# Fitting a minibinder to a DUF6881 protein

A tryptophan sits on a β-strand of the target, a DUF6881 domain-containing protein from Flavobacterium, among tyrosines, aliphatic side chains and acidic loops. A helical, 71-residue minibinder is modelled against this site.

Target: MKYYKINWTHEFIEEPFLVFIEINENGFEEKKIEFYKDSVIKIASNDFERETFLNPDKFYIEDYNYQSYKERISAVEISKIYFNMEWEKAIHMQCTNMPL

Starting binder: SIPVADLPVDEQRRLFRVFLRSEGRDLDEREVVRLFFRRKFTGGEAEARRAGERLPRSLVAALEQGAAALQ

Predicted structure:
């Protein structure tokens, strides 16, 4: 498993600005956390796709390198521990905030 | 004969613009970039479901349709 943090600086209202992903040995997403403006968080895994979905395409880190006047996308590899901390926080927030 | 997913990202965005135009969407560069990266971050599934299954679900499938439209 490999783990990545992706930053997307933009002025759009509806797009995520921060994404964490877990990538399997075949290069596909297993878990994902998307951070939106107004403190909205969306998650996906193989067992849970409610507000967002795992990308069905193979992940290439070099695709996440973009710069323009007002927009920037960059990606860095992160540790398993860092990803798992963010995942556990996101899962906890979803479980406590979900209308059941 | 290079798979579309292996093309340089600027060539992928060009194919994505062709795909969007084939769907009747002639958008400026900023909007093309937004939708391109939306599909990379969030997958095409949510967009395809809102559009009533007209759109391909993956970015790679959209790029392949863009490439086919050039032929």
């Amino acid at each position: 498993m490999k783990y990545y943090k992706i930053n997307w600086t933009h002025e759009f209202i509806e797009e995520p600005f921060l994404v964490f992903i877990e990538i399997n040995e075949n290069g596909f997403e297993e878990k994902k956390i998307e951070f939106y403006k107004d403190s909205v968080i969306k998650i996906a895994s193989n067992d849970f796709e409610r507000e967002t979905f795992l990308n069905p395409d193979k992940f290439y880190i070099e695709d996440y390198n973009y710069q323009s006047y007002k927009e920037r996308i960059s990606a860095v590899e992160i540790s398993k521990i860092y990803f798992n901390m963010e995942w556990e926080k996101a899962i906890h927030m979803q479980c406590t905030n979900m209308p059941l | 004969s290079i798979p579309v997913a292996d093309l340089p990202v600027d060539e992928q965005r060009r194919l994505f613009r062709v795909f969007l135009r084939s769907e009747g969407r002639d958008l400026d560069e900023r909007e093309v970039v937004r939708l391109f990266f939306r599909r990379k971050f969030t997958g095409g599934e949510a967009e395809a479901r809102r559009a009533g299954e007209r759109l391909p679900r993956s970015l790679v499938a959209a790029l392949e349709q863009g490439a086919a439209a050039l032929q």

All structures and effects here are computed by comparing predicted interfaces, not measured. Each trial makes one replacement in the binder and is judged against the current lead, initially the starting design.

## Trial 1: R38P

Problem: Binder R38, in helix 2, forms salt bridges with target E14 and E15. What does proline do here?

Solution: R38P is predicted to be very harmful, and no reliable pose emerges. Proline removes the charge that suits this acidic loop and probably disturbs the helix too.

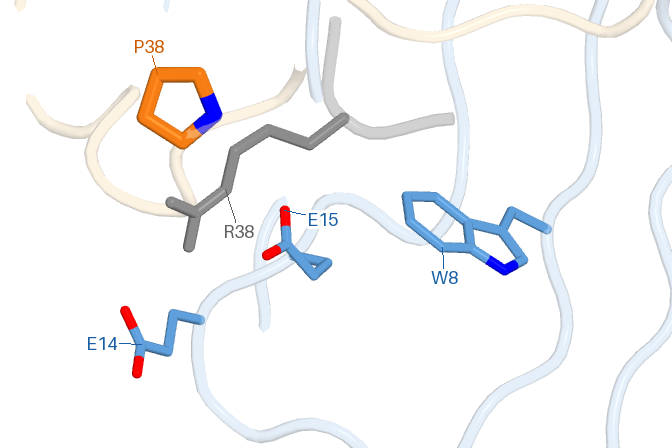
R38P overlaid on the earlier pose, with the old side chain gray, the new one orange, and target W8, E14 and E15 blue. Dashes in these pictures mark polar contacts in a single prediction; the text counts only contacts that most of the models share.

## Trial 2: R34D

Problem: Binder R34, a turn earlier, lies against target F12 and E15 and pairs with E15's charge. How does aspartate fare?

Solution: The modelled interface deteriorates sharply, leaving the binder's placement uncertain. A short, negative side chain would likely repel E15 and cover less of F12.

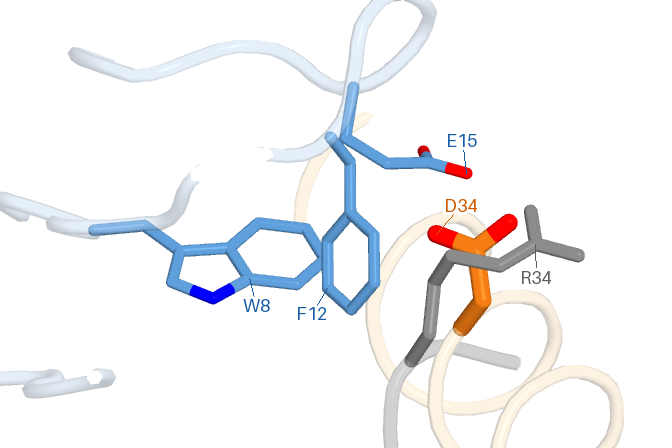
R34D overlaid on the earlier pose, near target W8, F12 and E15.

## Trial 3: R49Y

Problem: Binder R49, in helix 3, only grazes target F53. What happens with tyrosine?

Solution: The variant is predicted to bind far worse and has no dependable pose. Such faint contact does not explain the loss; arginine may help the binder's own fold.

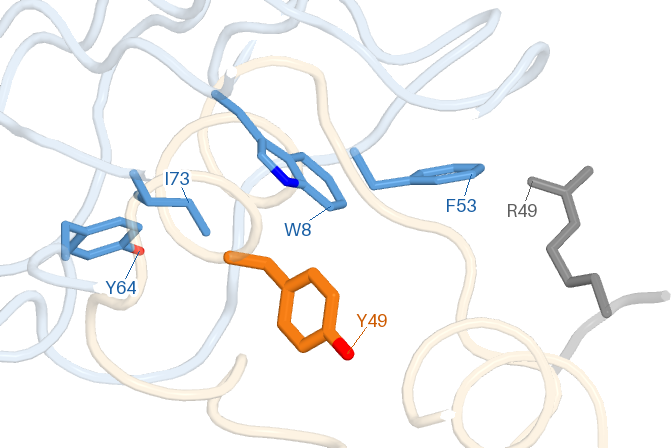
R49Y overlaid on the earlier pose, near target W8, F53, Y64 and I73.

## Trial 4: A46L

Problem: Binder A46, also in helix 3, has no consistent target contact. What follows from enlarging it to leucine?

Solution: Predicted binding is much weaker, with no settled placement. Contacts offer no explanation, though leucine may simply lack room.

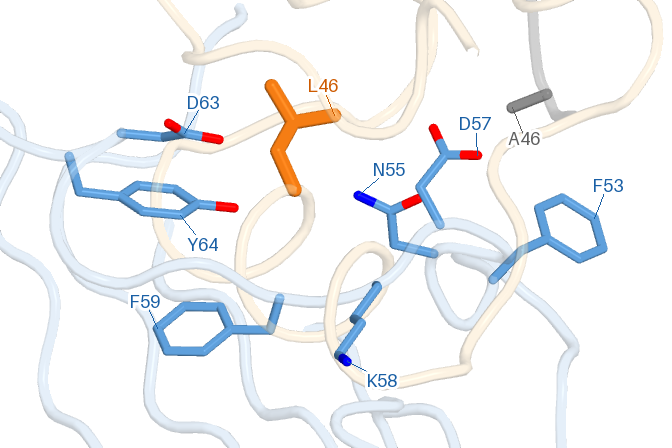
A46L overlaid on the earlier pose, near target F53, N55, D57 and Y64.

## Trial 5: R38Y

Problem: Binder R38 pairs with target E14 and E15. How does tyrosine compare?

Solution: This replacement is predicted to be severely harmful, and the pose becomes uncertain. Tyrosine fits a helix more readily than proline, so the shared loss of positive charge is the likelier cause at this position.

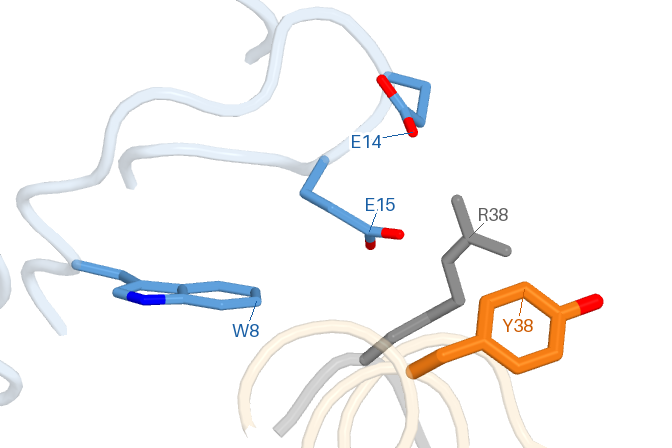
R38Y beside target W8, E14 and E15.

## Trial 6: K40G

Problem: Binder K40, in helix 2, rests on target D63 and Y64, forms a salt bridge with D63, and makes backbone hydrogen bonds with N55 and Y64. What does glycine change?

Solution: The modelled interface deteriorates greatly, and no trustworthy pose remains. Glycine offers neither charge nor side-chain packing, and its flexibility may loosen the hydrogen-bonding backbone.

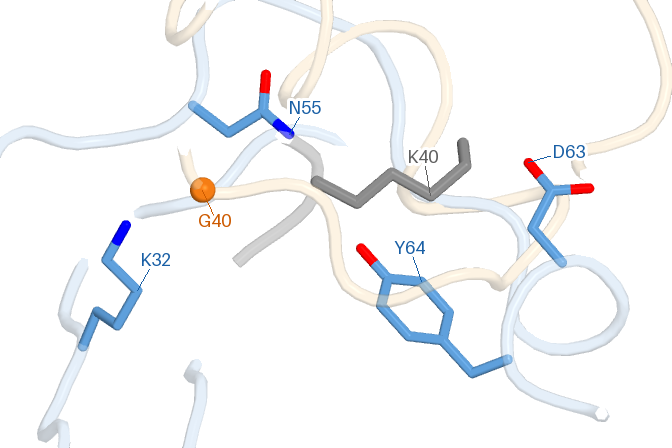
K40G overlaid on the earlier pose, near target K32, N55, D63 and Y64.

## Trial 7: F41Y

Problem: Binder F41, in helix 2, nestles among target I6, W8, V19, Y64 and I73, with a backbone hydrogen bond to K32. What does tyrosine's added hydroxyl do?

Solution: F41Y is predicted to bind much worse, without a convincing pose. This hydrophobic pocket probably offers the hydroxyl neither space nor a partner. The starting design is still the current lead.

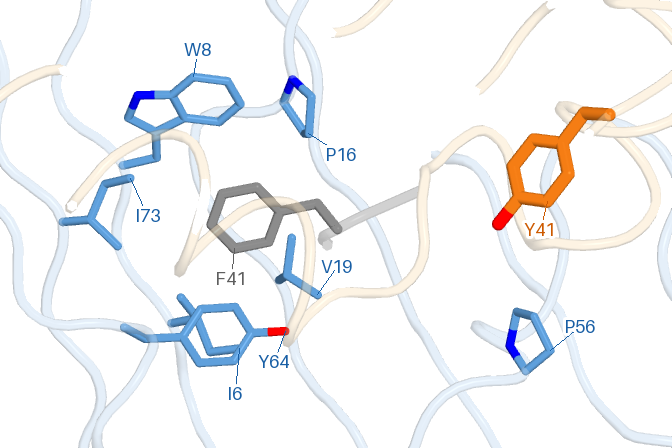
F41Y overlaid on the earlier pose, near target I6, W8, V19, Y64 and I73.

## Trial 8: F37W

Problem: Binder F37, in helix 2, contacts target W8, Y66 and I73. How does tryptophan perform?

Solution: The modelled interface improves, and F37W enters the current lead. W37 keeps those contacts and adds target Y64, suggesting that the larger ring covers this aromatic surface better. Binder V9 and R13 gain interactions with target Y66, while binder V33 leaves it and R30 loses its salt bridge to target E71.

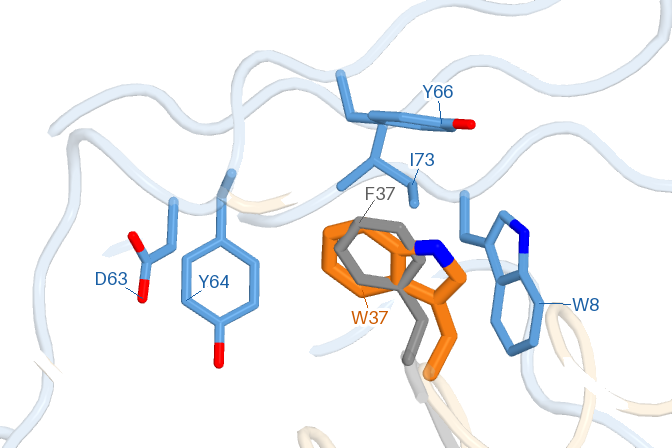
F37W among target W8, Y64, Y66 and I73.

## Trial 9: V60E

Problem: Binder V60, in helix 4, touches target D57 and hydrogen-bonds to it through the backbone. What is the effect of glutamate?

Solution: V60E is predicted to be harmless but no real gain, so it is not kept. E60 preserves both interactions despite putting like charges close together. Presumably the backbone bond matters more than the side chain.

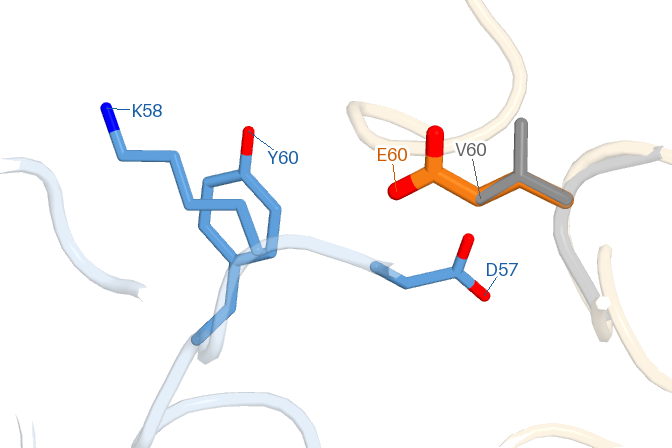
V60E beside target D57, K58 and Y60.

## Trial 10: F41I

Problem: In the current lead, binder F41 contacts target I6, W8, V19 and Y64, and its backbone bonds to K32. How does isoleucine compare?

Solution: Predicted binding is much stronger, and F41I joins F37W in the current lead. I41 touches the same hydrophobic residues, while the backbone bond to K32 passes to binder T42, which also meets target P16. A compact, nonpolar side chain may let the helix seat better than either ring does.

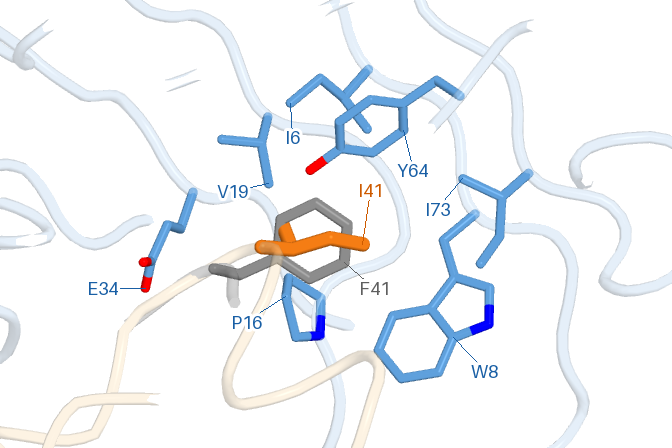
F41I among target I6, W8, V19, Y64 and I73.

## Trial 11: L59K

Problem: Binder L59, in helix 4, makes a backbone hydrogen bond to target D57. What happens with lysine?

Solution: The variant is predicted to bind far worse. K59 has no lasting target contact, and binder A46 and S58 lose their packing on target F53 and P56, although binder A5 and D6 pick up target D57 and Y60. Leucine may hold this part of the binder in position.

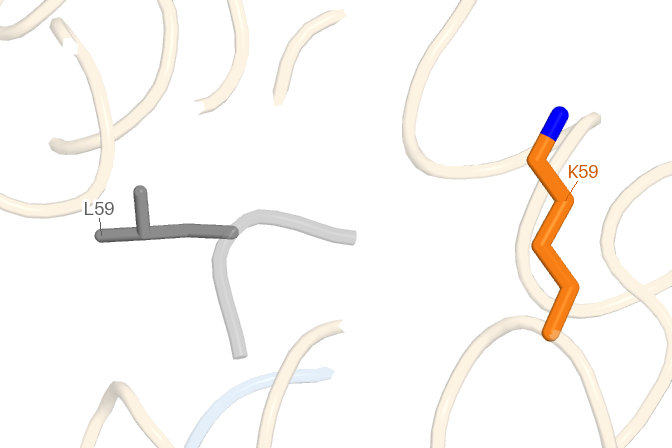
L59K with the old binder overlaid on the new pose, and no target residue close enough to draw.

## Trial 12: W37Y

Problem: Binder W37 now lies against target W8, Y64 and I73. What does tyrosine do in its place?

Solution: Predicted binding is weaker, so tryptophan stays. Y37 retains those contacts, touches target Y66 and hydrogen-bonds to the backbone of D63, but binder I41 loses target I6. Tryptophan outperforms both smaller rings, so its breadth seems worth more than an added hydrogen bond.

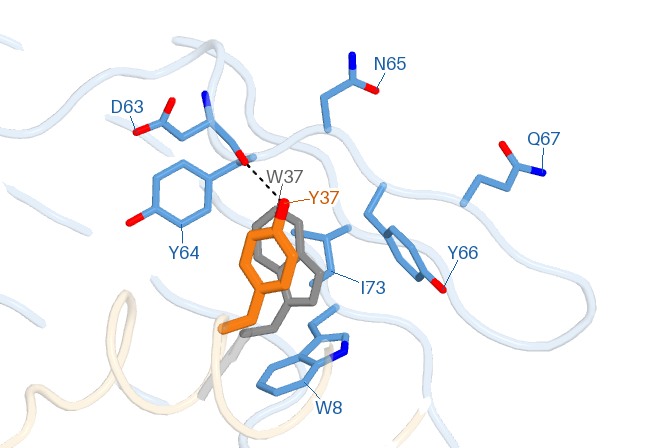
W37Y among target W8, D63, Y64, Y66 and I73.

## Trial 13: D6H

Problem: Binder D6, in a loop, just brushes target Y60. How does histidine fare?

Solution: The modelled interface is essentially unchanged, and the current lead stands. H6 packs against Y60 and hydrogen-bonds to it, but such peripheral contacts may add little when water competes for them.

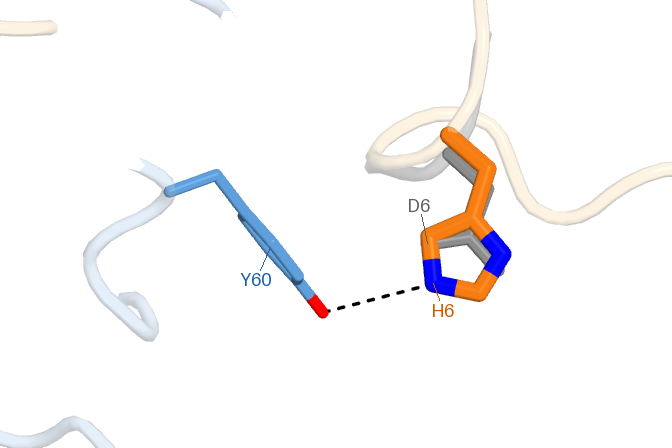
D6H beside target Y60.

## Trial 14: L59I

Problem: Binder L59 meets target D57 through its backbone. What follows from switching to its isomer, isoleucine?

Solution: L59I is predicted to be harmful, though less so than lysine. The pose shifts, the D57 bond disappears, and binder I41 and S58 lose target I6 and P56. Hydrophobicity alone seems insufficient: leucine's shape may be what positions this backbone.

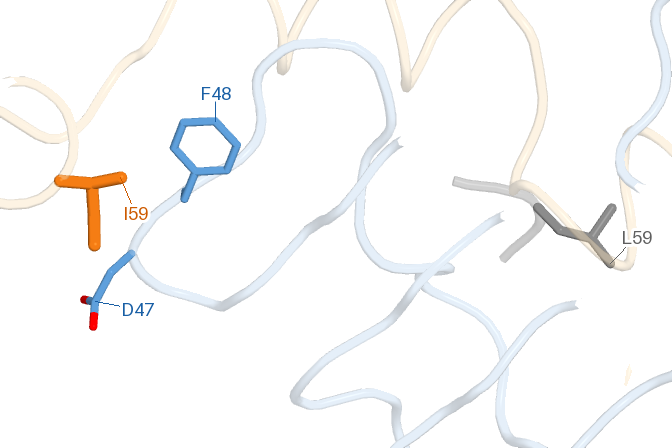
L59I with the old binder overlaid on the new pose, near target D47 and F48.

## Trial 15: Q12Y

Problem: Binder Q12, in helix 1, makes only glancing contact with target D63. What does tyrosine change?

Solution: The modelled interface deteriorates markedly. Y12 finds no steady partner, and binder W37 and S58 lose target Y64 and P56, despite gains by binder R13 and R34. The ring may disturb helix packing, but the contacts do not establish a cause.

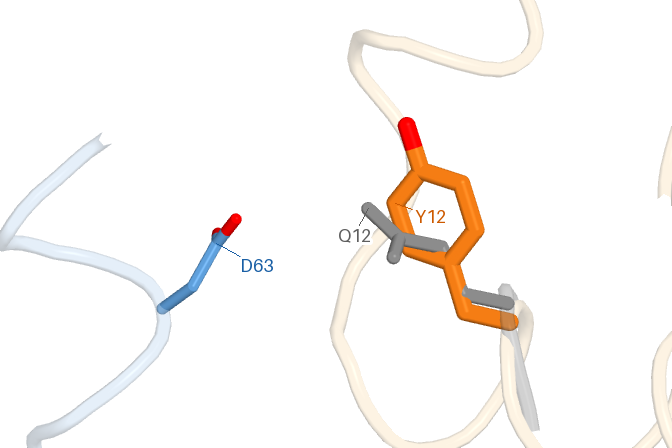
Q12Y near target D63.

## Trial 16: I41N

Problem: Binder I41 sits among target I6, W8, V19 and Y64. How does the similarly sized asparagine perform?

Solution: I41N is predicted to bind much worse and yields no reliable pose. Burying an amide among nonpolar groups is probably costly, echoing tyrosine's hydroxyl. Being smaller than phenylalanine is not enough.

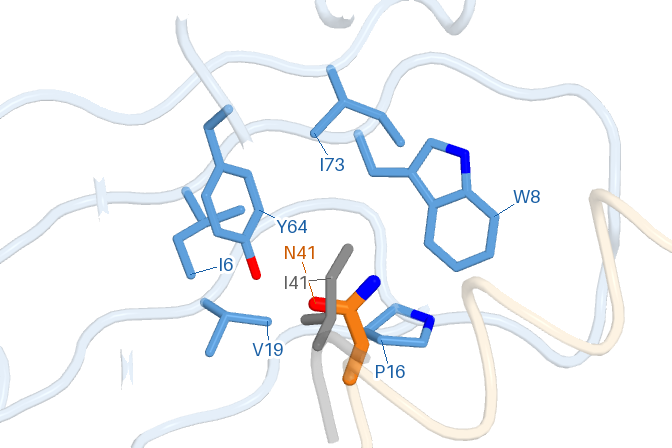
I41N overlaid on the earlier pose, near target I6, W8, V19 and Y64.

## Trial 17: R30P

Problem: Binder R30, early in helix 2, now forms a salt bridge with target E11 and contacts F12. What does proline do here?

Solution: R30P is predicted to be helpful and is carried into the current lead. P30 trades those contacts for packing on target K70, and binder R38 gains a salt bridge to target E14. Proline often suits a helix's first turn and may steady this one, whereas position 38 lies much further along.

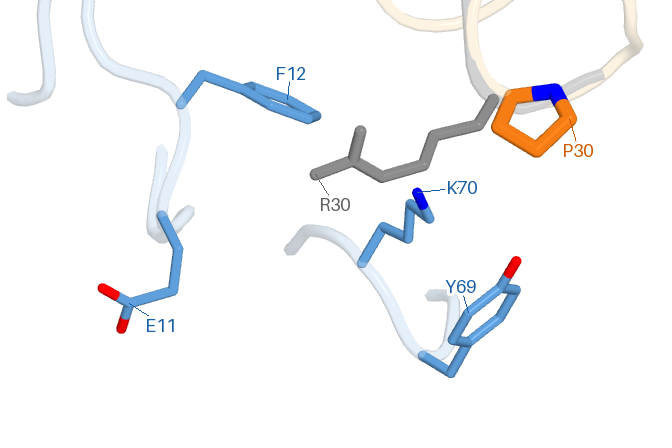
R30P near target E11, F12, Y69 and K70.

## The design with F37W, F41I and R30P

The best design combines these replacements. It is predicted to bind far better than the start, with a confidently modelled interface.

Final binder: SIPVADLPVDEQRRLFRVFLRSEGRDLDEPEVVRLFWRRKITGGEAEARRAGERLPRSLVAALEQGAAALQ

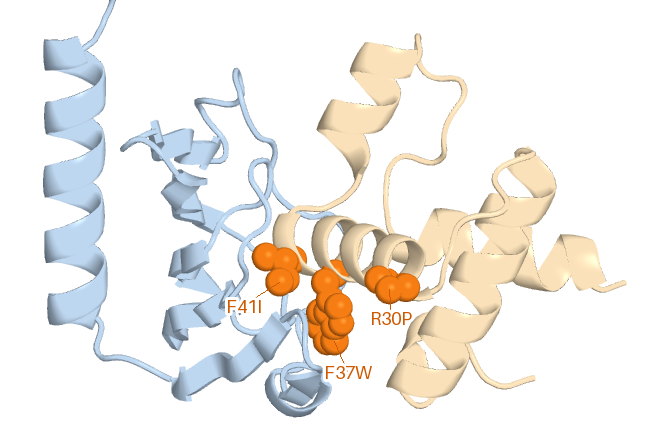
The final complex, with the target pale blue, the binder pale orange and the changed side chains as orange spheres.

## What this target wants

The predictions favor a hydrophobic center on binder helix 2. Position 41 does best with compact, nonpolar isoleucine against target I6, W8, V19 and Y64. Position 37 does best with broad tryptophan across target W8, Y64, Y66 and I73.

Around this center, they favor positive side chains: binder R34 and R38 facing the target's E14–E15 loop, and K40 facing target D63. They also favor proline at binder position 30 and leucine at 59, whose backbone meets target D57. Binder positions 6 and 60 tolerate the replacements tried.

The predictions argue against polar groups at binder position 41, smaller rings at 37, and removing the charges at 34, 38 or 40. They also discourage leucine at 46 and tyrosine at 12 or 49: a position with little target contact is not necessarily free to change.